# Fitting a minibinder to an HPt domain

How can a small protein hold a helical surface where greasy methionine, leucine and phenylalanine side chains lie among serines and acidic groups? It has to cover the nonpolar atoms while leaving the polar ones access to water or a new partner. Here the target is a histidine-containing phosphotransfer (HPt) domain protein from Cocleimonas, and the binder has 65 residues.

Target sequence: MKDINFNKSEFFSLAESMDEVFPELVTVFFQETESSIDNMKNHIENKGWESVKDIGHSLKSSSRTFGAIGLSDISFQIEKFESNDEKEIDQLFQDFVSEYEAVKQLILTLQSESN

Starting binder: MTKEEKKEEFKKEYLEAKELLEKRGSPLMILIADRMYEIYLKNPGKARRFKLIYDDKVVLDIEFN

All structures and outcomes are model predictions, so experiments might show different effects. Each step mutates the parent, the best binder so far, and compares the variant with it.

## Step 1

Problem: Ile39, in the binder's second helix, rests against target Met18, while loop residue Asp56 grazes target Lys60. Would the I39V, D56K variant outcompete the parent?

Solution: Plausibly not; they are predicted to be evenly matched, and the parent stays. The shorter Val39 still reaches Met18, and Lys56 finds no lasting partner.

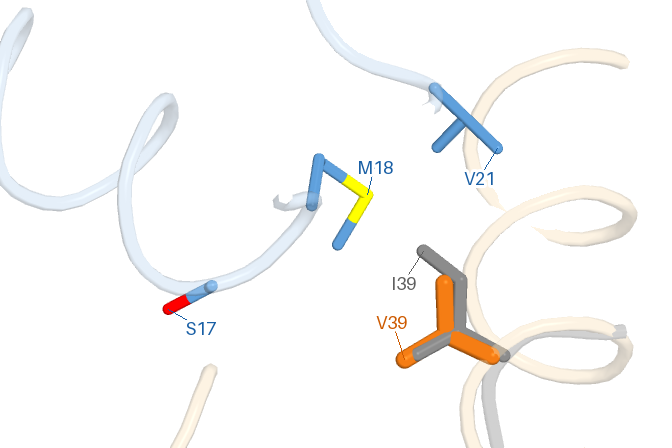
I39V near target Ser17, Met18 and Val21, with the old side chain gray, the new one orange and target residues blue. Each close-up shows one of several predicted models, with close polar atoms joined by dashes; the discussion ignores those that don't recur across predictions.

## Step 2

Problem: Binder Ile32 and Ile39, both in helix 2, lie against target Leu25 and Met18 respectively. Can I32V with I39V be regarded as beneficial?

Solution: Yes, the pair is predicted to help and is carried forward. Val32 only brushes Leu25, while Val39 keeps Met18. Binder Met29 gains target Thr65, and binder Lys42 forms a salt bridge with target Glu20. Smaller side chains may let the helix settle differently, though neither mutation is tested alone.

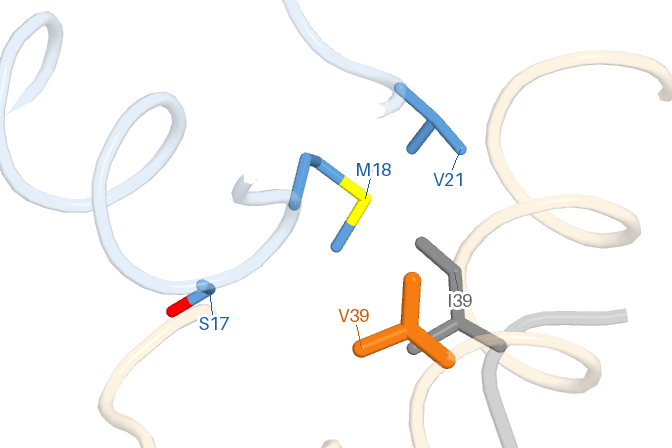
I39V beside target Ser17, Met18 and Val21.

## Step 3

Problem: Binder Met36, in helix 2, contacts target Met18, and loop residue Asp55 skims target His57, Lys60 and Ser61. What is the expected outcome of M36I with D55Y?

Solution: Probably greatly diminished binding, so the parent stays. The variant cannot be placed reliably on the target. Losing methionine's flexible reach or the negative charge near Lys60 could each be responsible.

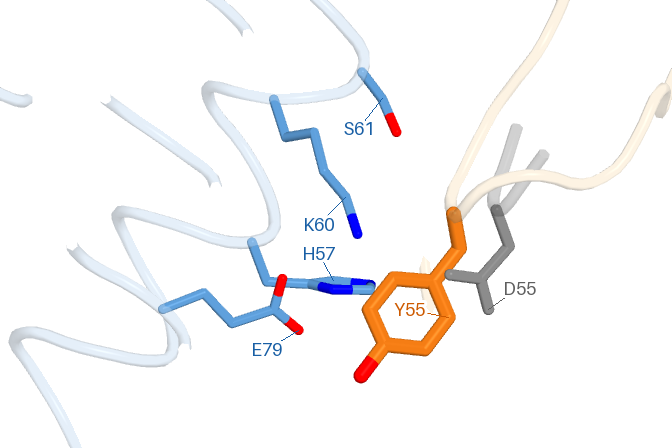
D55Y, with the variant laid onto the parent's pose, near target His57, Lys60, Ser61 and Glu79.

## Step 4

Problem: Binder Gly45 sits in the loop before the first strand, with no regular target contact. How would G45N change the interaction?

Solution: It is predicted to strengthen it, and the mutation is kept. Asn45 also stays clear of the target, but binder Lys46 now hydrogen-bonds to the backbone of target Glu16, and binder Arg48 pairs with target Asp19. Asparagine tolerates many of glycine's turn shapes with less flexibility, so it may steady the loop.

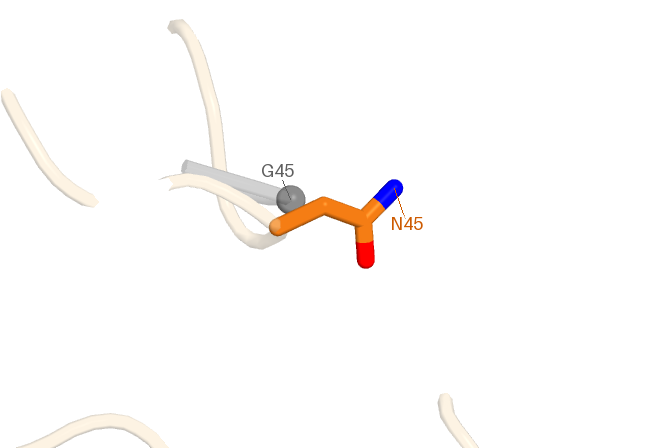
G45N, with no target residue close enough to be drawn.

## Step 5

Problem: Binder Arg35, in helix 2, lies along target Val21 and Leu25 and forms a salt bridge with Glu24. Would the R35F variant outcompete the parent?

Solution: No, it is predicted to lose heavily and is dropped. Phe35 touches the same residues but cannot offer Glu24 a countercharge. Arginine probably suits this border because it combines a nonpolar stem with a charged tip.

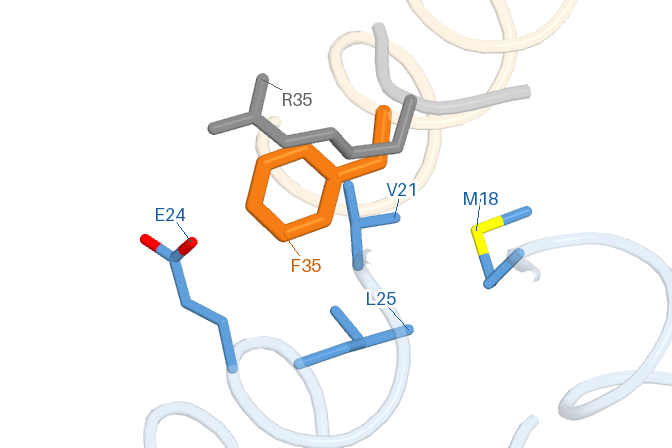
R35F among target Met18, Val21, Glu24 and Leu25.

## Step 6

Problem: Binder Val39 nestles against target Met18. Can V39N be regarded as beneficial?

Solution: No, it is predicted to be very detrimental, so valine stays. Asn39 hydrogen-bonds to the backbone of target Ser17 but gives up Met18. That bond apparently cannot repay the cost of putting an amide where isoleucine and valine both provide nonpolar contact.

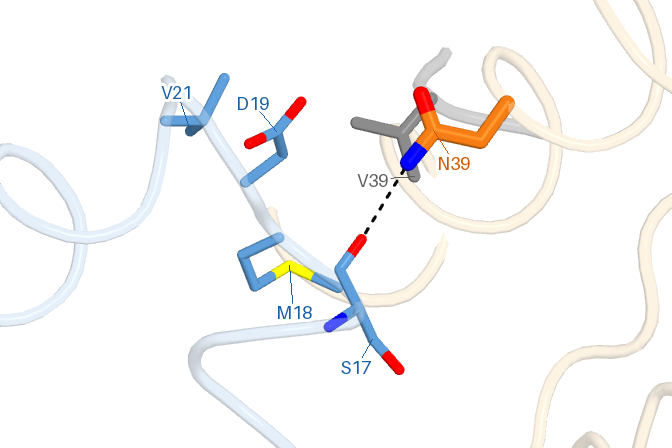
V39N near target Ser17, Met18, Asp19 and Val21.

## Step 7

Problem: Binder Arg24, in helix 1, has no persistent target contact, and Leu52, in strand 1, grazes target Thr65. What is the expected outcome of R24Q with L52Y?

Solution: Probably much weaker binding, and neither is kept. Gln24 makes a backbone hydrogen bond with target His57, and Tyr52 still only grazes Thr65. Binder Val39 trades target Met18 for Val21. The bulky ring might disturb the binder's packing, but the mutations' effects cannot be separated.

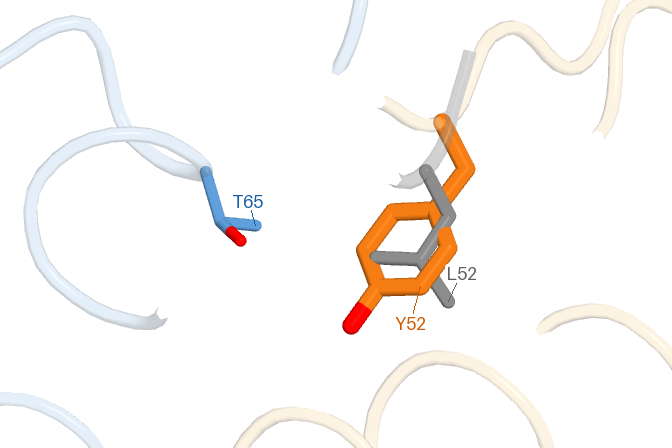
L52Y beside target Thr65.

## Step 8

Problem: Binder Met29, in helix 2, covers target Ser61, Ser62 and Thr65, while Ile53, in strand 1, lightly touches target Ser61 and Arg64. How would M29L with I53E change the interaction?

Solution: It should strengthen it, by the prediction, and this variant becomes the parent. Leu29 keeps the serines, Glu53 merely brushes Thr65, and binder Val39 adds target Val21. Leucine may fit with less loss of flexibility, or glutamate may suit the nearby Arg64, although no salt bridge appears. Neither can be credited alone.

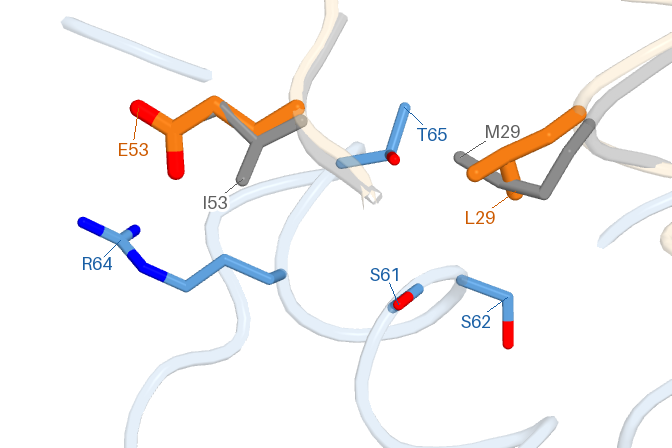
M29L and I53E near target Ser61, Ser62, Arg64 and Thr65.

## Step 9

Problem: Binder Leu31, in helix 2, meets target Leu25 and Val28. Would the L31Y variant outcompete the parent?

Solution: Plausibly not; the prediction is about even, so leucine stays. Tyr31 preserves those contacts and hydrogen-bonds to target Glu24, but binder Arg35 loses its salt bridge to that glutamate. The exchange may roughly cancel out.

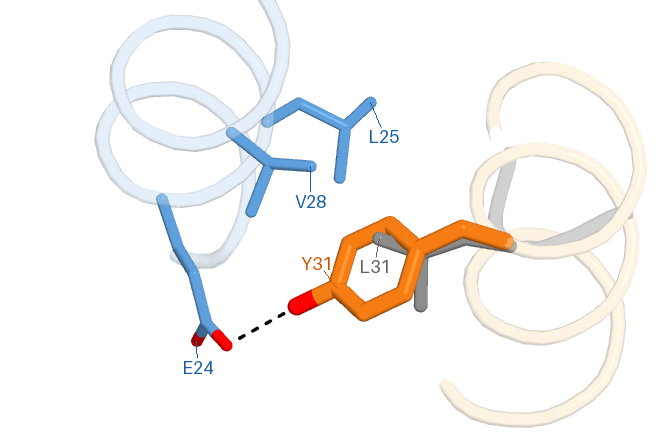
L31Y against target Glu24, Leu25 and Val28.

## Step 10

Problem: Binder Leu52 makes only glancing contact with target Thr65. Can L52T be regarded as beneficial?

Solution: No, it is predicted to do great harm and is discarded. Thr52 has no lasting target contact, and binder Asp55 loses its backbone hydrogen bond to target Ser61. So small a direct loss suggests that leucine's size and shape matter mainly within the binder, which would also fit step 7.

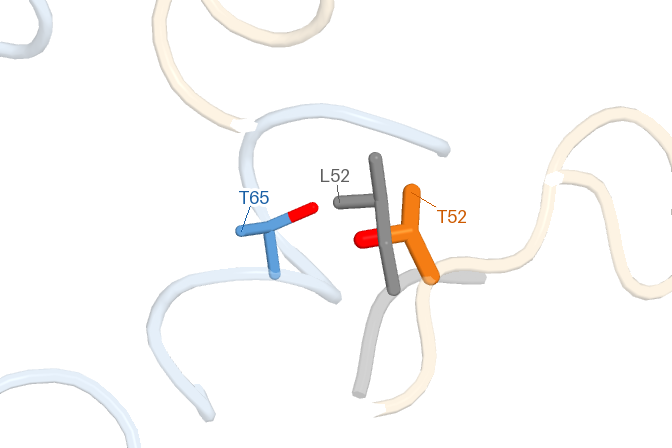
L52T beside target Thr65.

## Step 11

Problem: Binder loop residue Lys46 hydrogen-bonds to the backbone of target Glu16 and forms a salt bridge with Asp19. What is the expected outcome of K46R?

Solution: Probably sharply diminished binding, so lysine stays. Arg46 makes the same contacts, though binder Asp55 loses its backbone bond to target Ser61. The contacts do not explain so large an effect.

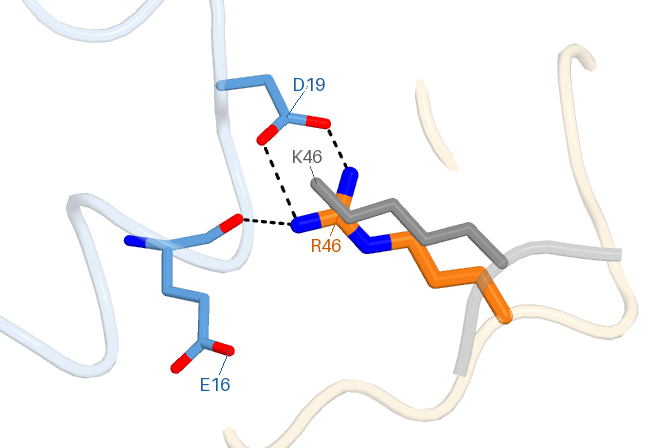
K46R near target Glu16 and Asp19.

## Step 12

Problem: Binder Leu31 sits against target Leu25 and Val28, and Arg49, in strand 1, just reaches target Ser17. How would L31K with R49L change the interaction?

Solution: It would weaken it severely, as modelled, and the parent stays. No trustworthy bound arrangement emerges. A charge may be unwelcome on the nonpolar patch that accepts leucine or tyrosine, but R49L could also contribute.

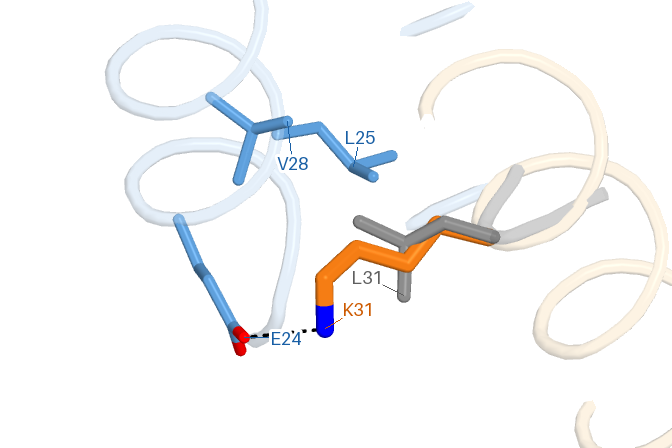
L31K near target Glu24, Leu25 and Val28.

## Step 13

Problem: Binder Arg24 now brushes target His57. Arg48, in strand 1, lies against target Ser17, hydrogen-bonds to its backbone and pairs with Asp19. Would the R24F, R48M variant outcompete the parent?

Solution: No, it is predicted to fall far behind and is set aside. Its position on the target is uncertain. Methionine cannot reproduce Arg48's polar bonds, a likely cost, though Phe24 may share the blame.

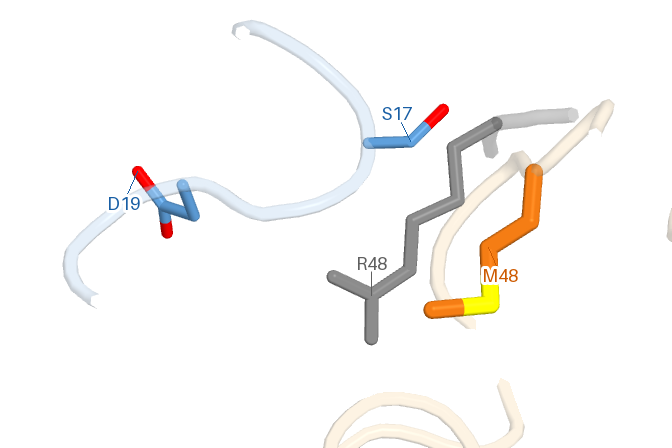
R48M near target Ser17 and Asp19.

## Step 14

Problem: Binder Arg48 engages target Ser17 and Asp19. Can R48L on its own be regarded as beneficial?

Solution: No, it is predicted to be highly detrimental, so arginine stays. Leu48 only skims Ser17, the hydrogen bond and salt bridge vanish, and binder Val39 loses target Met18. This isolated mutation suggests that the site calls for a long, positive hydrogen-bond donor, consistent with step 13.

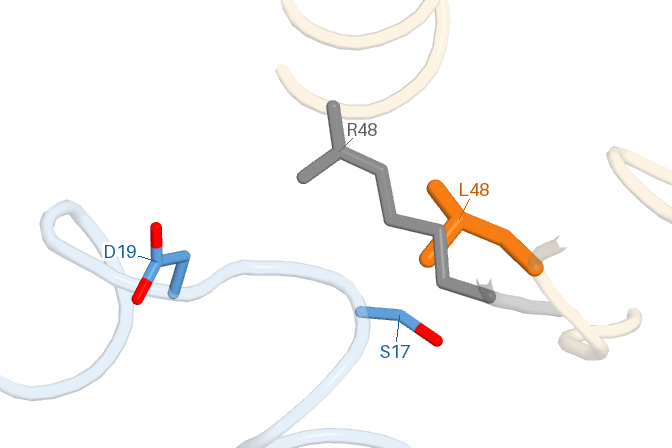
R48L near target Ser17 and Asp19.

## Step 15

Problem: Binder Lys42, in helix 2, forms a salt bridge with target Glu20, and Leu52 grazes target Thr65. What is the expected outcome of K42E with L52D?

Solution: Probably far poorer binding, and both are dropped. The binder shifts: Glu42 has no stable partner, Asp52 hydrogen-bonds to target Ser61, and binder Arg35 loses its bridge to target Glu24. Repulsion from Glu20 and the loss of Leu52's presumed structural support are both plausible causes.

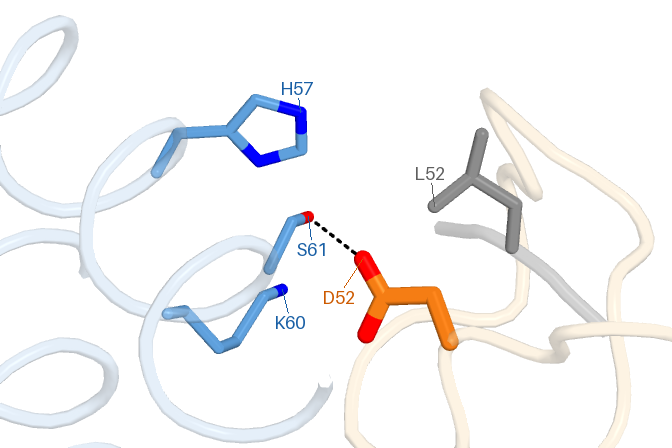
L52D, with the parent laid onto the variant's pose, near target His57, Lys60 and Ser61.

## Step 16

Problem: Binder Lys46 bonds to target Glu16 and Asp19. Tyr54, in strand 1, hydrogen-bonds to target His57 and leans on Ser61. How would K46Q with Y54F change the interaction?

Solution: It is predicted to weaken it greatly, leaving the parent in place. The variant has no dependable placement. Glutamine lacks the charge to pair with Asp19 and phenylalanine lacks a hydroxyl for His57, so either loss could matter.

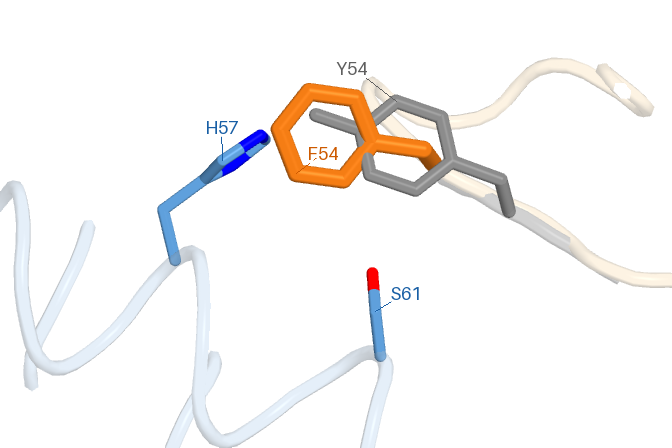
Y54F near target His57 and Ser61.

## Step 17

Problem: Binder Ser26, in the loop before helix 2, makes no sustained target contact. Would the S26N variant outcompete the parent?

Solution: Yes, it is predicted to, and the mutation is kept. Asn26 hydrogen-bonds to both the backbone and side chain of target Ser58, while binder Leu29 trades target Ser62 for Thr65. The longer amide probably reaches polar partners that serine cannot.

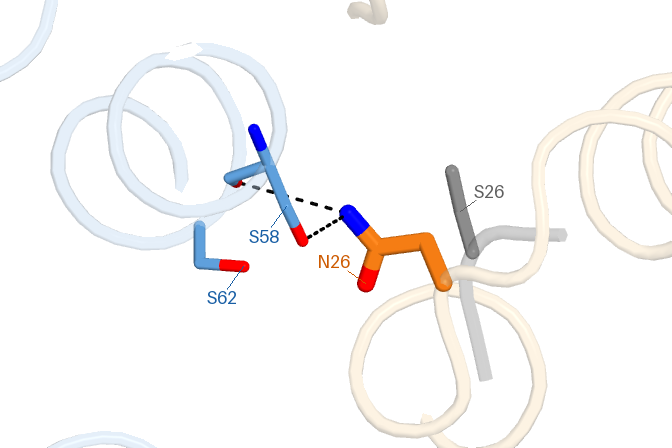
S26N near target Ser58 and Ser62.

## What this target wants

The best design carries S26N, M29L, I32V, I39V, G45N and I53E. It is predicted to bind far better than the starting binder, with a confidently modelled interface.

Final binder: MTKEEKKEEFKKEYLEAKELLEKRGNPLLILVADRMYEVYLKNPNKARRFKLEYDDKVVLDIEFN

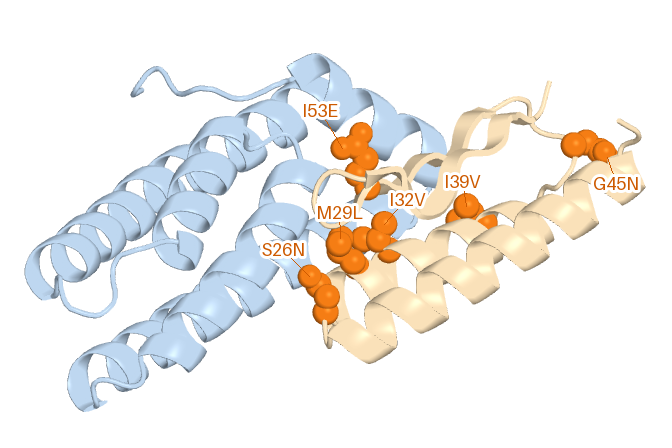
The final complex, with the target pale blue, the binder pale orange and side chains that differ from the start as orange spheres.

The predictions favor a nonpolar face on binder helix 2. Leu28, Leu31, Val32, Met36 and Val39 cover target Met18, Val21, Leu25, Val28, Phe29 and Phe66, while binder Leu29 lies over target Ser61 and Thr65. Position 39 appears to need a nonpolar side chain, and position 31 accepts tyrosine without gain.

Around that face, they favor matched polar partners: binder Arg35 for target Glu24, and binder Lys46 and Arg48 for target Asp19. At the other end, binder Asn26 bonds to target Ser58, binder Arg24 and Tyr54 to target His57, and binder Asp55 to target Lys60 and Ser61. Binder Asn45 and Leu52 seem to help indirectly.

The predictions argue against nonpolar replacements for binder Arg35 or Arg48, an amide at 39, replacing Leu52, and even swapping Lys46 for arginine. A new hydrogen bond looks most useful when, as with Asn26, it leaves the nonpolar face and the salt bridges around it in place.